Variants of a minibinder against SdhE

The target was the FAD assembly factor SdhE from Pseudomonadota, modelled with this sequence: MTEDDPRQKKLKLRAWRRGFREADLILGPFADKHVSTFSPEELDWFERLLEQPDQDLYAWIVDREPVPAAFDGELMRRLKTFRDEVYAKGMTGGG

The starting minibinder had this sequence: SNPNEDFEYKEYLAVRLSYFPYFIEIAKGDKKLAKKLKKYRDKAQKILDNAPDDDKEMEKIMKKLKKEYLKLMDELIAYMEKLQ

Structure prediction before any mutation:
Amino acid sequence: MTEDDPRQKKLKLRAWRRGFREADLILGPFADKHVSTFSPEELDWFERLLEQPDQDLYAWIVDREPVPAAFDGELMRRLKTFRDEVYAKGMTGGG
Amino acid sequence: SNPNEDFEYKEYLAVRLSYFPYFIEIAKGDKKLAKKLKKYRDKAQKILDNAPDDDKEMEKIMKKLKKEYLKLMDELIAYMEKLQ
Repeated sequence: MTEDDPRQKKLKLRAWRRGFREADLILGPFADKHVSTFSPEELDWFERLLEQPDQDLYAWIVDREPVPAAFDGELMRRLKTFRDEVYAKGMTGGG
Repeated sequence: SNPNEDFEYKEYLAVRLSYFPYFIEIAKGDKKLAKKLKKYRDKAQKILDNAPDDDKEMEKIMKKLKKEYLKLMDELIAYMEKLQ
């Protein structure tokens, strides 16, 4: 018997399996820190987010495009707070 | 975007490698998969230790490492689904 929900483990791996840097530097680490505490509703939301095209997800994470209403909520704000912490530490190098 | 990355390839690869202990632990019940993950880790670490400063050369290396990484992650996800 596992203590973690297999869905939670799968979503962590899917967050890590994106293929672009900002997803790996922000999205993966964010999932690693938080997914184990997500409610079922938050898991549903995160799964739907991870199903979006990589270019859209990238554009939302870096504020090049507005977040659609369907994804604009508390979990997205937490993700962007995490992003701001990463940028403040200089891991993105600038820009 | 700009012609240069905002983030060094070395740091990107180092972050990916920092999570390999977690991936290997998930796979500990499948010796073949754990061995593949360890082999990738060792190969990627050697590349990181010897990484050139040339962005074009690193981009080519990272592209190949990405393809191998995605295959391993698909295998790891499939393994976890079978444990269910």

Every structure and every effect on binding described here came from a prediction model, with nothing measured at the bench.

The first mutant was Asp6→Pro/Glu8→Ser, and my guess from the modelling was that it strengthened binding greatly. In the binder's opening loop, Asp6 had only brushed the target's tail. Pro6 rested against target Tyr87 and made a backbone hydrogen bond with Met91, while position 8 stayed marginal. Binder Asp55 also gained a salt bridge to target Arg21, although binder Glu81 lost one to Lys10. Proline may have stiffened the loop while offering the aromatic ring a nonpolar surface, but the swaps were not tested apart. This became the current lead.

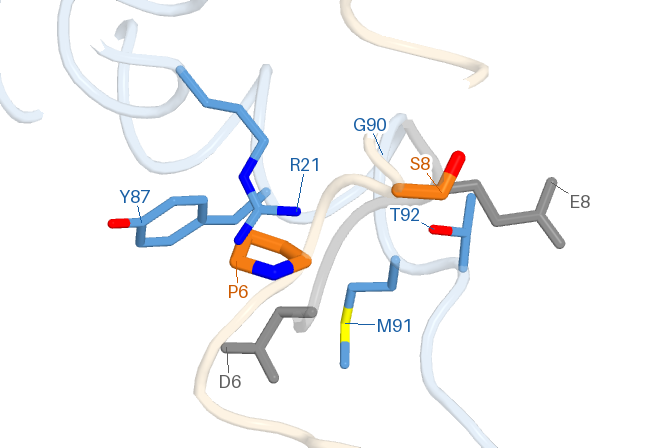
Asp6→Pro/Glu8→Ser with the old binder laid onto the new pose, showing old side chains in gray, new ones in orange, and target Arg21, Tyr87 and Met91 in blue. In every panel, a dashed line is a polar contact in that particular model; a bond that most other predictions lack is treated as absent in the text.

The Glu5→Ser/Tyr22→Met/Met80→Val mutant's predicted engagement with the target intensified. Ser5 made no stable contact. On the binder's first helix, Met22 kept the tyrosine's packing against target Lys12 but lost its hydrogen bond to Asp4. On the third helix, Val80 touched target Lys10 as well as Pro6 and Lys9. A compact nonpolar group may suit the hydrocarbon stems of those lysines, though no single swap could be credited. All three were carried forward.

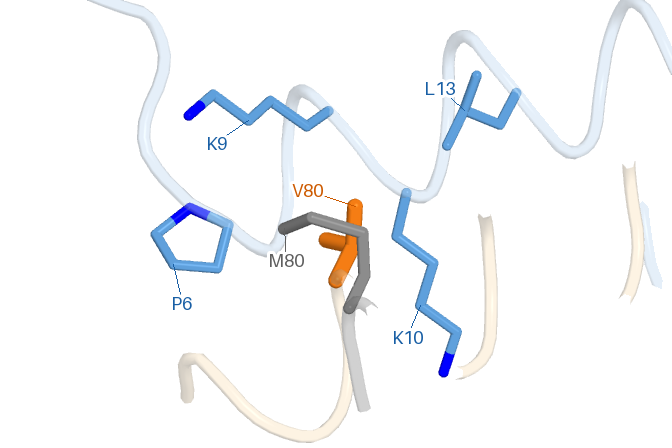
Met80→Val beside target Pro6, Lys9, Lys10 and Leu13.

With Ile26→Phe/Ile77→Val, the binder was expected to bind about as tightly as the current lead. The larger Phe26 added target Lys12 to its contacts with Lys9 and Leu13, while the smaller Val77 kept target Leu13 and Arg14 but let go of Lys10 and Arg17. Gain and loss may have cancelled, and neither swap was kept.

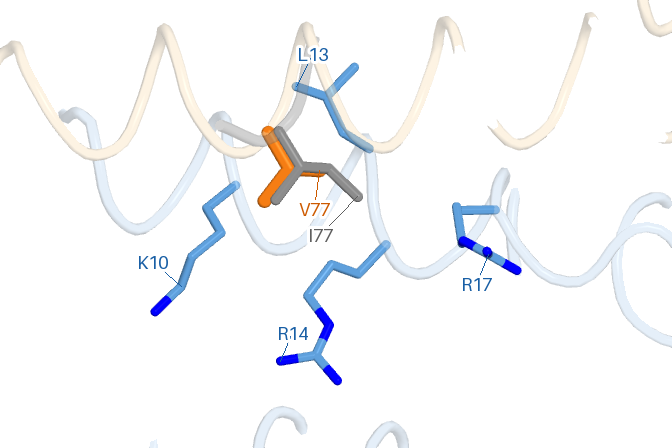
Ile77→Val beside target Lys10, Leu13, Arg14 and Arg17.

For Tyr9→Gln/Leu70→Thr, predicted binding deteriorated sharply. Binder Tyr9 had lain against target Arg21, which glutamine hardly reached. Thr70 still met target Arg17, as leucine had. Arginine offers a flat head and a hydrocarbon stem to pack against, so smaller, more polar partners plausibly covered both arginines less well.

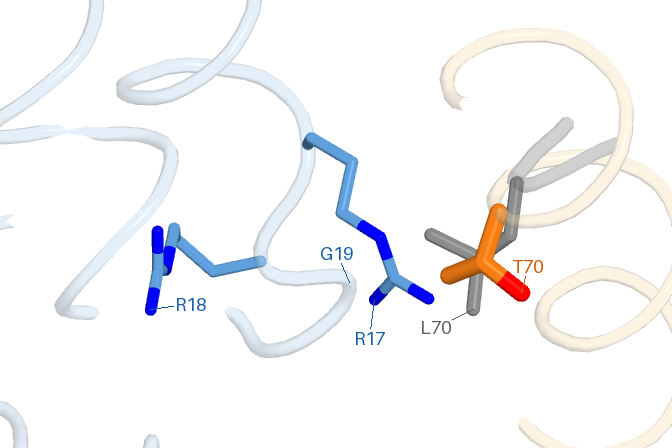
Leu70→Thr beside target Arg17, Arg18 and Gly19.

My reading of the prediction for Glu11→Gln/Asp55→Phe/Asp74→Leu was that it weakened binding severely. In the current lead, Glu11 had no lasting contact, whereas Asp55 and Asp74 formed salt bridges with target Arg21 and Arg17, respectively. The mutant could not be placed reliably on the target, so I could only infer that removing those complementary charges was costly.

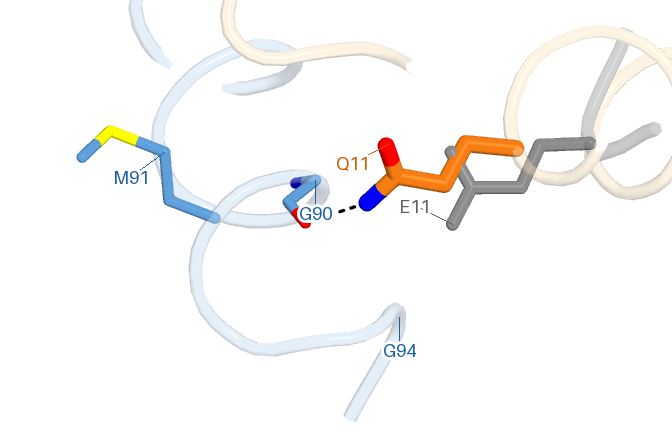
Glu11→Gln with target Gly90, Met91 and Gly94.

The Lys66→Asn/Leu76→Tyr mutant's modelled engagement faded drastically. Binder Lys66 had rested on the target loop at Gly19, and binder Leu76 on the target helix at Leu13. No trustworthy arrangement emerged for the mutant. Asparagine may have been too short for the loop, or tyrosine too bulky beside the helix.

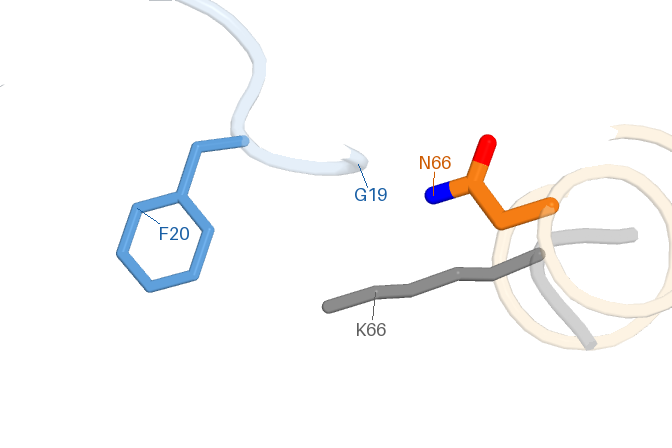
Lys66→Asn with target Gly19 and Phe20.

With Phe23→Trp/Met73→Asp, the binder was expected to bind far less tightly. Trp23 retained the contacts with target Leu13 and Trp16. Asp73 gained a salt bridge to target Arg17 but gave up methionine's packing on Leu13, and binder Ile26 lost that leucine too. I suspected that a charge beside this nonpolar patch, or crowding by the larger ring, cost more than new ion pairing could repay.

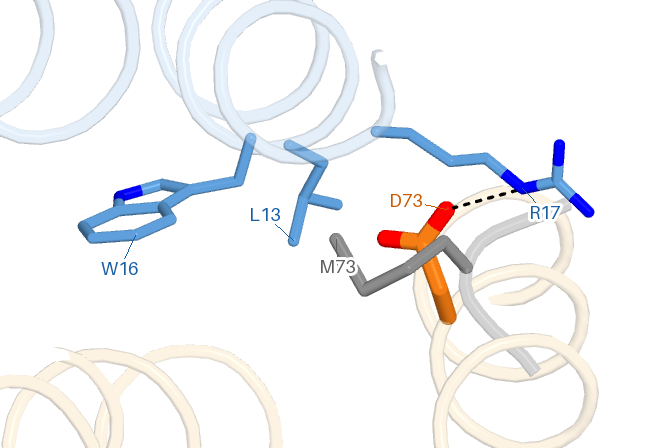
Met73→Asp beside target Leu13, Trp16 and Arg17.

For Tyr12→Trp/Leu70→Trp, computed binding fell steeply. Binder Tyr12 had nestled among target Phe20, Arg21, Asp24 and Leu25, hydrogen bonding to Asp24 and the backbone of Gly19. Tryptophan kept much of the packing but lost Phe20 and the hydrogen bonds, while Trp70 still lay on target Arg17. That suggested a role for the tyrosine hydroxyl, without clearing the swap at position 70.

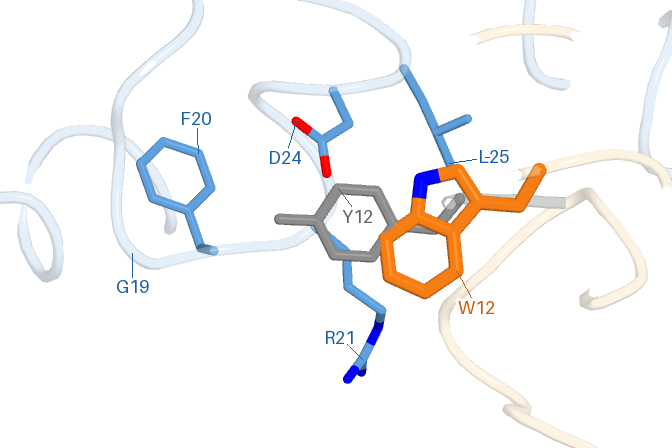
Tyr12→Trp among target Gly19, Phe20, Arg21, Asp24 and Leu25.

My guess from the model was that Val15→Phe/Asp74→Ala/Leu83→Tyr weakened binding considerably. Phe15 reached beyond target Trp16 and Leu25 to Pro29 and Met91. However, Ala74 could not form the salt bridge to target Arg17, and Tyr83 lost leucine's hold on target Pro6. Wider contact at one site did not rescue the mutant, and again a poor result accompanied the removal of binder Asp74.

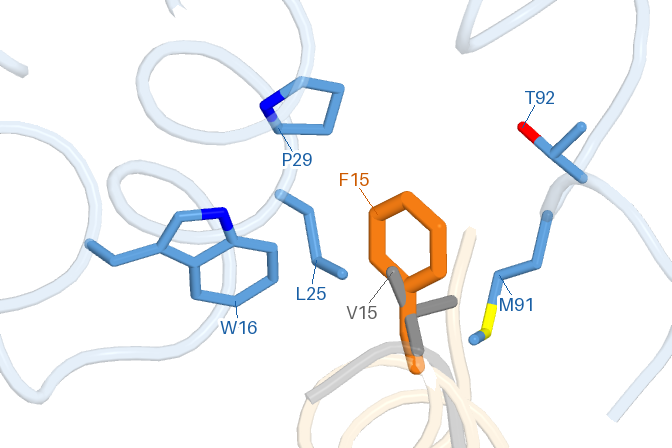
Val15→Phe beside target Trp16, Leu25, Pro29 and Met91.

The Phe7→Leu/Leu70→Phe/Val80→Met mutant's predicted engagement faded. Binder Phe7 had spanned target Arg21, Leu25, Val86 and Tyr87. Leucine preserved the backbone hydrogen bond to Arg21 but packed only against Leu25. Phe70 spread from target Arg17 onto Arg18 and Gly19, and Met80 dropped target Lys10. The ring at position 7 seemed useful for bridging separate target helices, though the loss could have been shared.

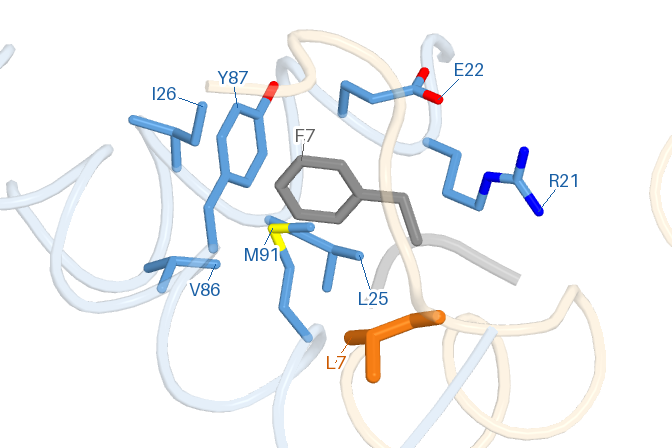
Phe7→Leu among target Arg21, Leu25, Val86 and Tyr87.

With Glu11→Gln/Arg16→Lys, the binder was expected to bind roughly as tightly as before. Gln11 found a hydrogen bond to the backbone of target Gly90, and Lys16 settled against target Trp16, which arginine had only grazed. Packing slipped elsewhere, at binder Tyr12, Val15 and Met22, and the current lead stood. Since Gln11 was tolerated here, the aspartate swaps became the likelier culprits in the earlier mutant that contained it.

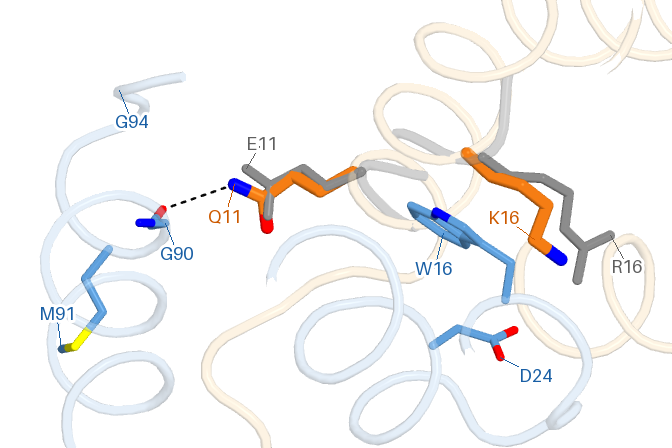
Glu11→Gln/Arg16→Lys with target Trp16, Asp24 and Gly90.

For Lys66→Met/Leu76→Tyr/Ile77→Tyr, modelled binding deteriorated badly. Binder Lys66 had touched target Gly19, Leu76 had touched Leu13, and Ile77 had sat among Lys10, Leu13, Arg14 and Arg17. The model gave no dependable complex from which to read new contacts. Crowding was one possibility, particularly as Tyr76 had appeared in a similar result before.

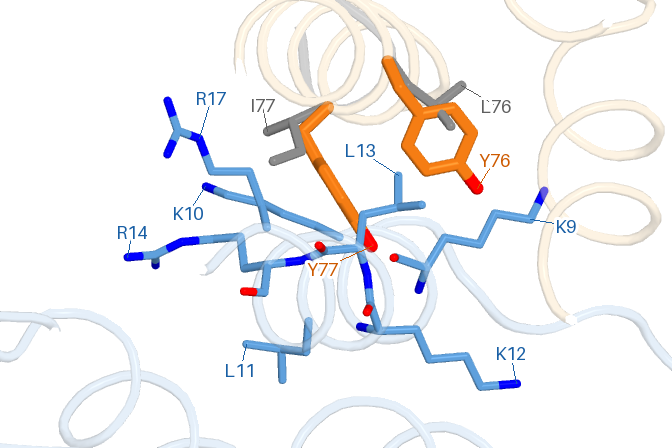
Leu76→Tyr/Ile77→Tyr, with the mutant laid onto the earlier design's pose, near target Lys10, Leu13, Arg14 and Arg17.

My reading of the prediction for Asn2→Asp/Leu76→Asn was that it strengthened binding. The swapped residues' own contacts did not explain this: position 2 had no steady partner before or after, and Asn76 met target Leu13 as leucine had. Elsewhere, binder Ser5, Phe7 and Arg16 gained packing on target Glu22, Gly90 and Trp16, respectively, while binder Tyr12 lost Phe20. Perhaps the binder sat a little differently. This mutant became the current lead.

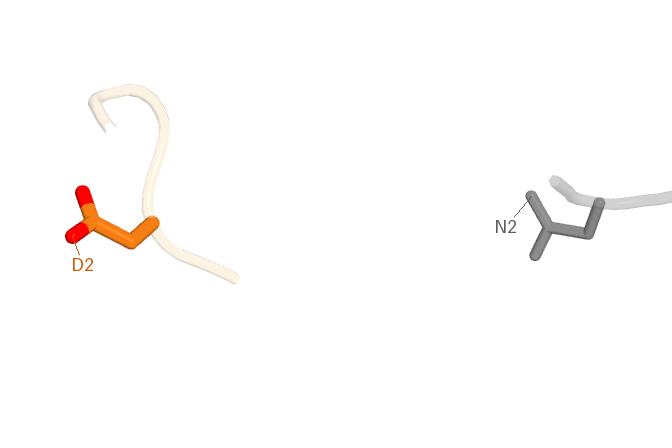
Asn2→Asp with the old binder laid onto the new pose and no target residue near enough to draw.

The Ser8→Ala/Ile26→Leu mutant's computed engagement declined. Position 8 still only skimmed target Arg21, and Leu26 met target Lys9 and Leu13 as isoleucine had. Binder Arg16 lost target Trp16, while binder Val80 picked up Leu13. These small shifts offered no clear explanation.

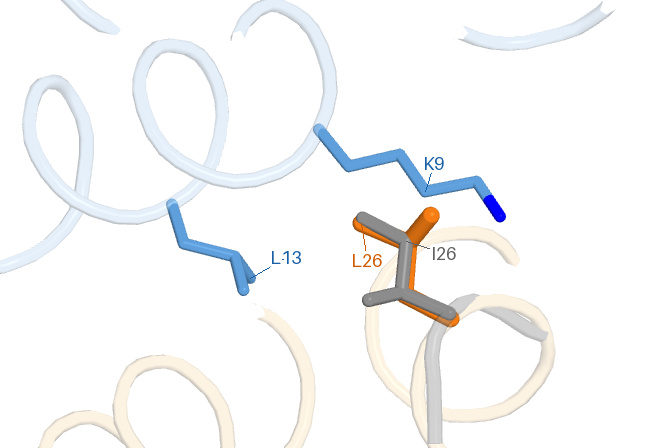
Ile26→Leu beside target Lys9 and Leu13.

With Phe23→Tyr/Val80→Pro, the binder was expected to bind much less tightly. Tyr23 stayed on target Leu13 and Trp16, but Pro80 lost valine's contacts with target Pro6, Lys9 and Lys10. Proline lacks the backbone amide hydrogen that a helix relies on, so it may have distorted the end of the third helix. The added hydroxyl at position 23 could also have contributed.

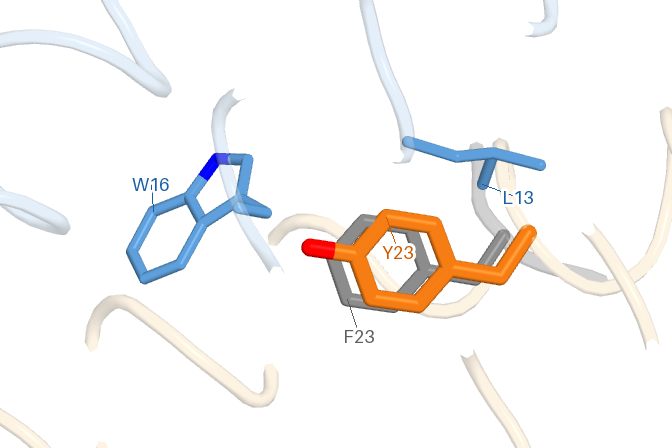
Phe23→Tyr beside target Leu13 and Trp16.

For Phe23→Val/Ile26→Thr, predicted binding deteriorated. Where Phe23 had covered target Leu13 and Trp16, valine scarcely reached the leucine. Thr26 kept its neighbours, target Lys9 and Leu13, but offered them a smaller, more polar surface. Together the swaps probably thinned the hydrophobic cover over this helix.

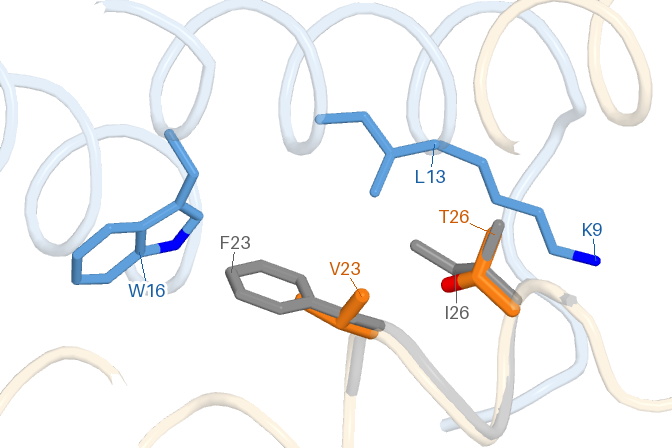
Phe23→Val/Ile26→Thr beside target Lys9, Leu13 and Trp16.

My guess from the modelling was that Pro6→Val/Asn76→Tyr weakened binding greatly. Binder Pro6 had leaned on target Tyr87 and binder Asn76 on target Leu13, but the mutant had no credible placement. Every mutant carrying Tyr76 had ended this way, whatever accompanied it. Since leucine and asparagine both fitted there, I inferred a limit on size, although tyrosine was never tried alone.

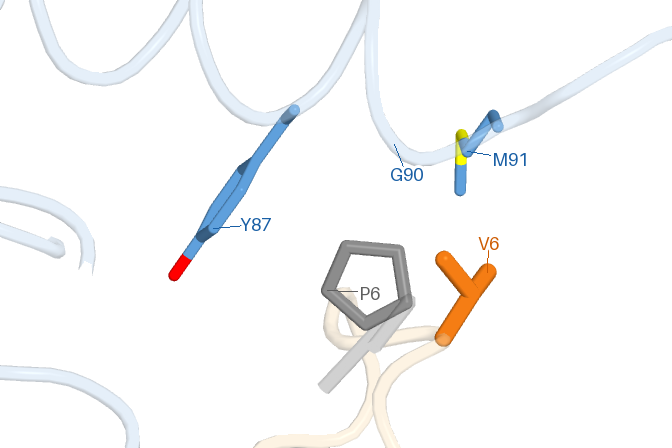
Pro6→Val with target Tyr87, Gly90 and Met91.

The Tyr12→Glu/Glu81→Tyr mutant's predicted engagement faded sharply. Glu12 held on to target Arg21 but lost the packing on Asp24 and Leu25 and the hydrogen bond to Asp24, whose negative charge may have repelled it. Tyr81 touched target Lys10 as glutamate had. As with tryptophan, replacing binder Tyr12 removed the bond to Asp24 in a mutant that fared poorly.

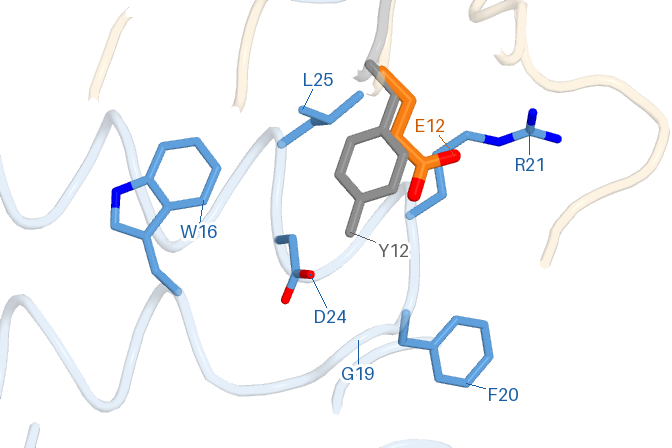
Tyr12→Glu near target Arg21, Asp24 and Leu25.

With Ser5→Asn/Ile26→Asp/Ile77→Tyr, the binder was expected to bind less tightly. Asn5 touched target Arg21 and Glu22 but lacked serine's hydrogen bond to Glu22. Asp26 kept target Lys9 and lost Leu13, again suggesting that charge was unwelcome beside that leucine. Tyr77 lost target Arg17 but was otherwise accommodated, which pointed further toward Tyr76 as the trouble in the earlier mutant with both tyrosines.

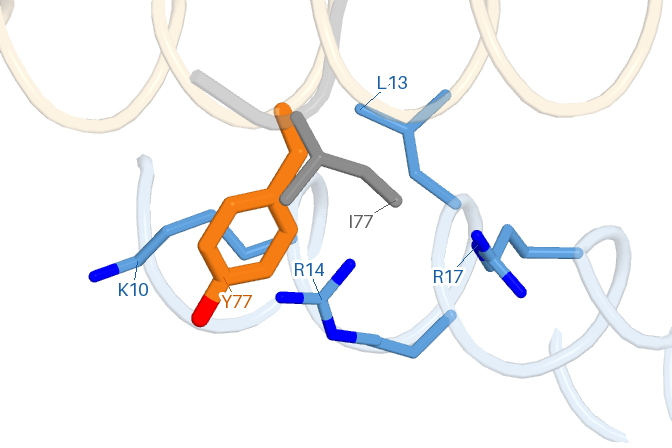
Ile77→Tyr beside target Lys10, Leu13, Arg14 and Arg17.

The best design overall was therefore the Asn2→Asp/Leu76→Asn mutant, which also carried Asp6→Pro/Glu8→Ser and Glu5→Ser/Tyr22→Met/Met80→Val. It was predicted to bind far better than the start, with a confidently modelled interface, and its sequence was: SDPNSPFSYKEYLAVRLSYFPMFIEIAKGDKKLAKKLKKYRDKAQKILDNAPDDDKEMEKIMKKLKKEYLKLMDENIAYVEKLQ

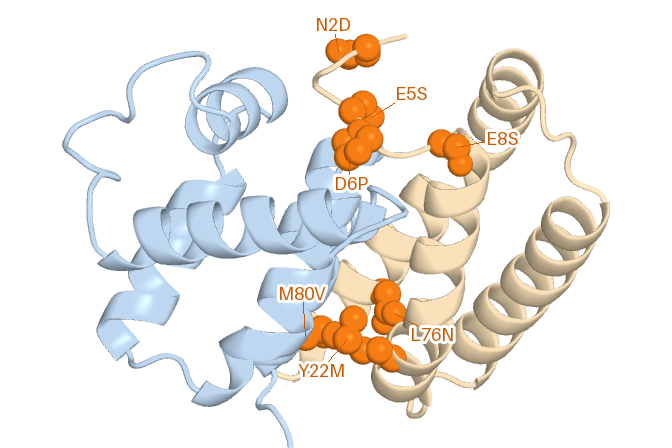
The whole final complex, with the target in pale blue, the binder in pale orange, and side chains that differ from the start as orange spheres.

So what did this target want from a binder? The predictions favored nonpolar cover over target Leu13 and Trp16, supplied by binder Val15, Tyr19, Phe23 and Ile26 on the first helix and Met73 and Ile77 on the third. Alongside these, they favored a modest side chain at binder position 76 and a compact nonpolar one at 80. Around target Arg21 they favored the binder's aromatic residues: Tyr9, Tyr12 with its hydrogen bond to target Asp24, and Phe7, which joined binder Pro6 against target Tyr87. They also favored acids at binder positions 55 and 74, paired with target Arg21 and Arg17.

The predictions went against mutants that put tyrosine at binder position 76 or proline at 80, placed aspartate beside target Leu13, removed the acids facing the arginines, or replaced the rings at binder positions 7, 9, 12 and 23. Because the swaps always came in groups, each of these preferences remained an inference, firmest where the same pattern recurred in different company.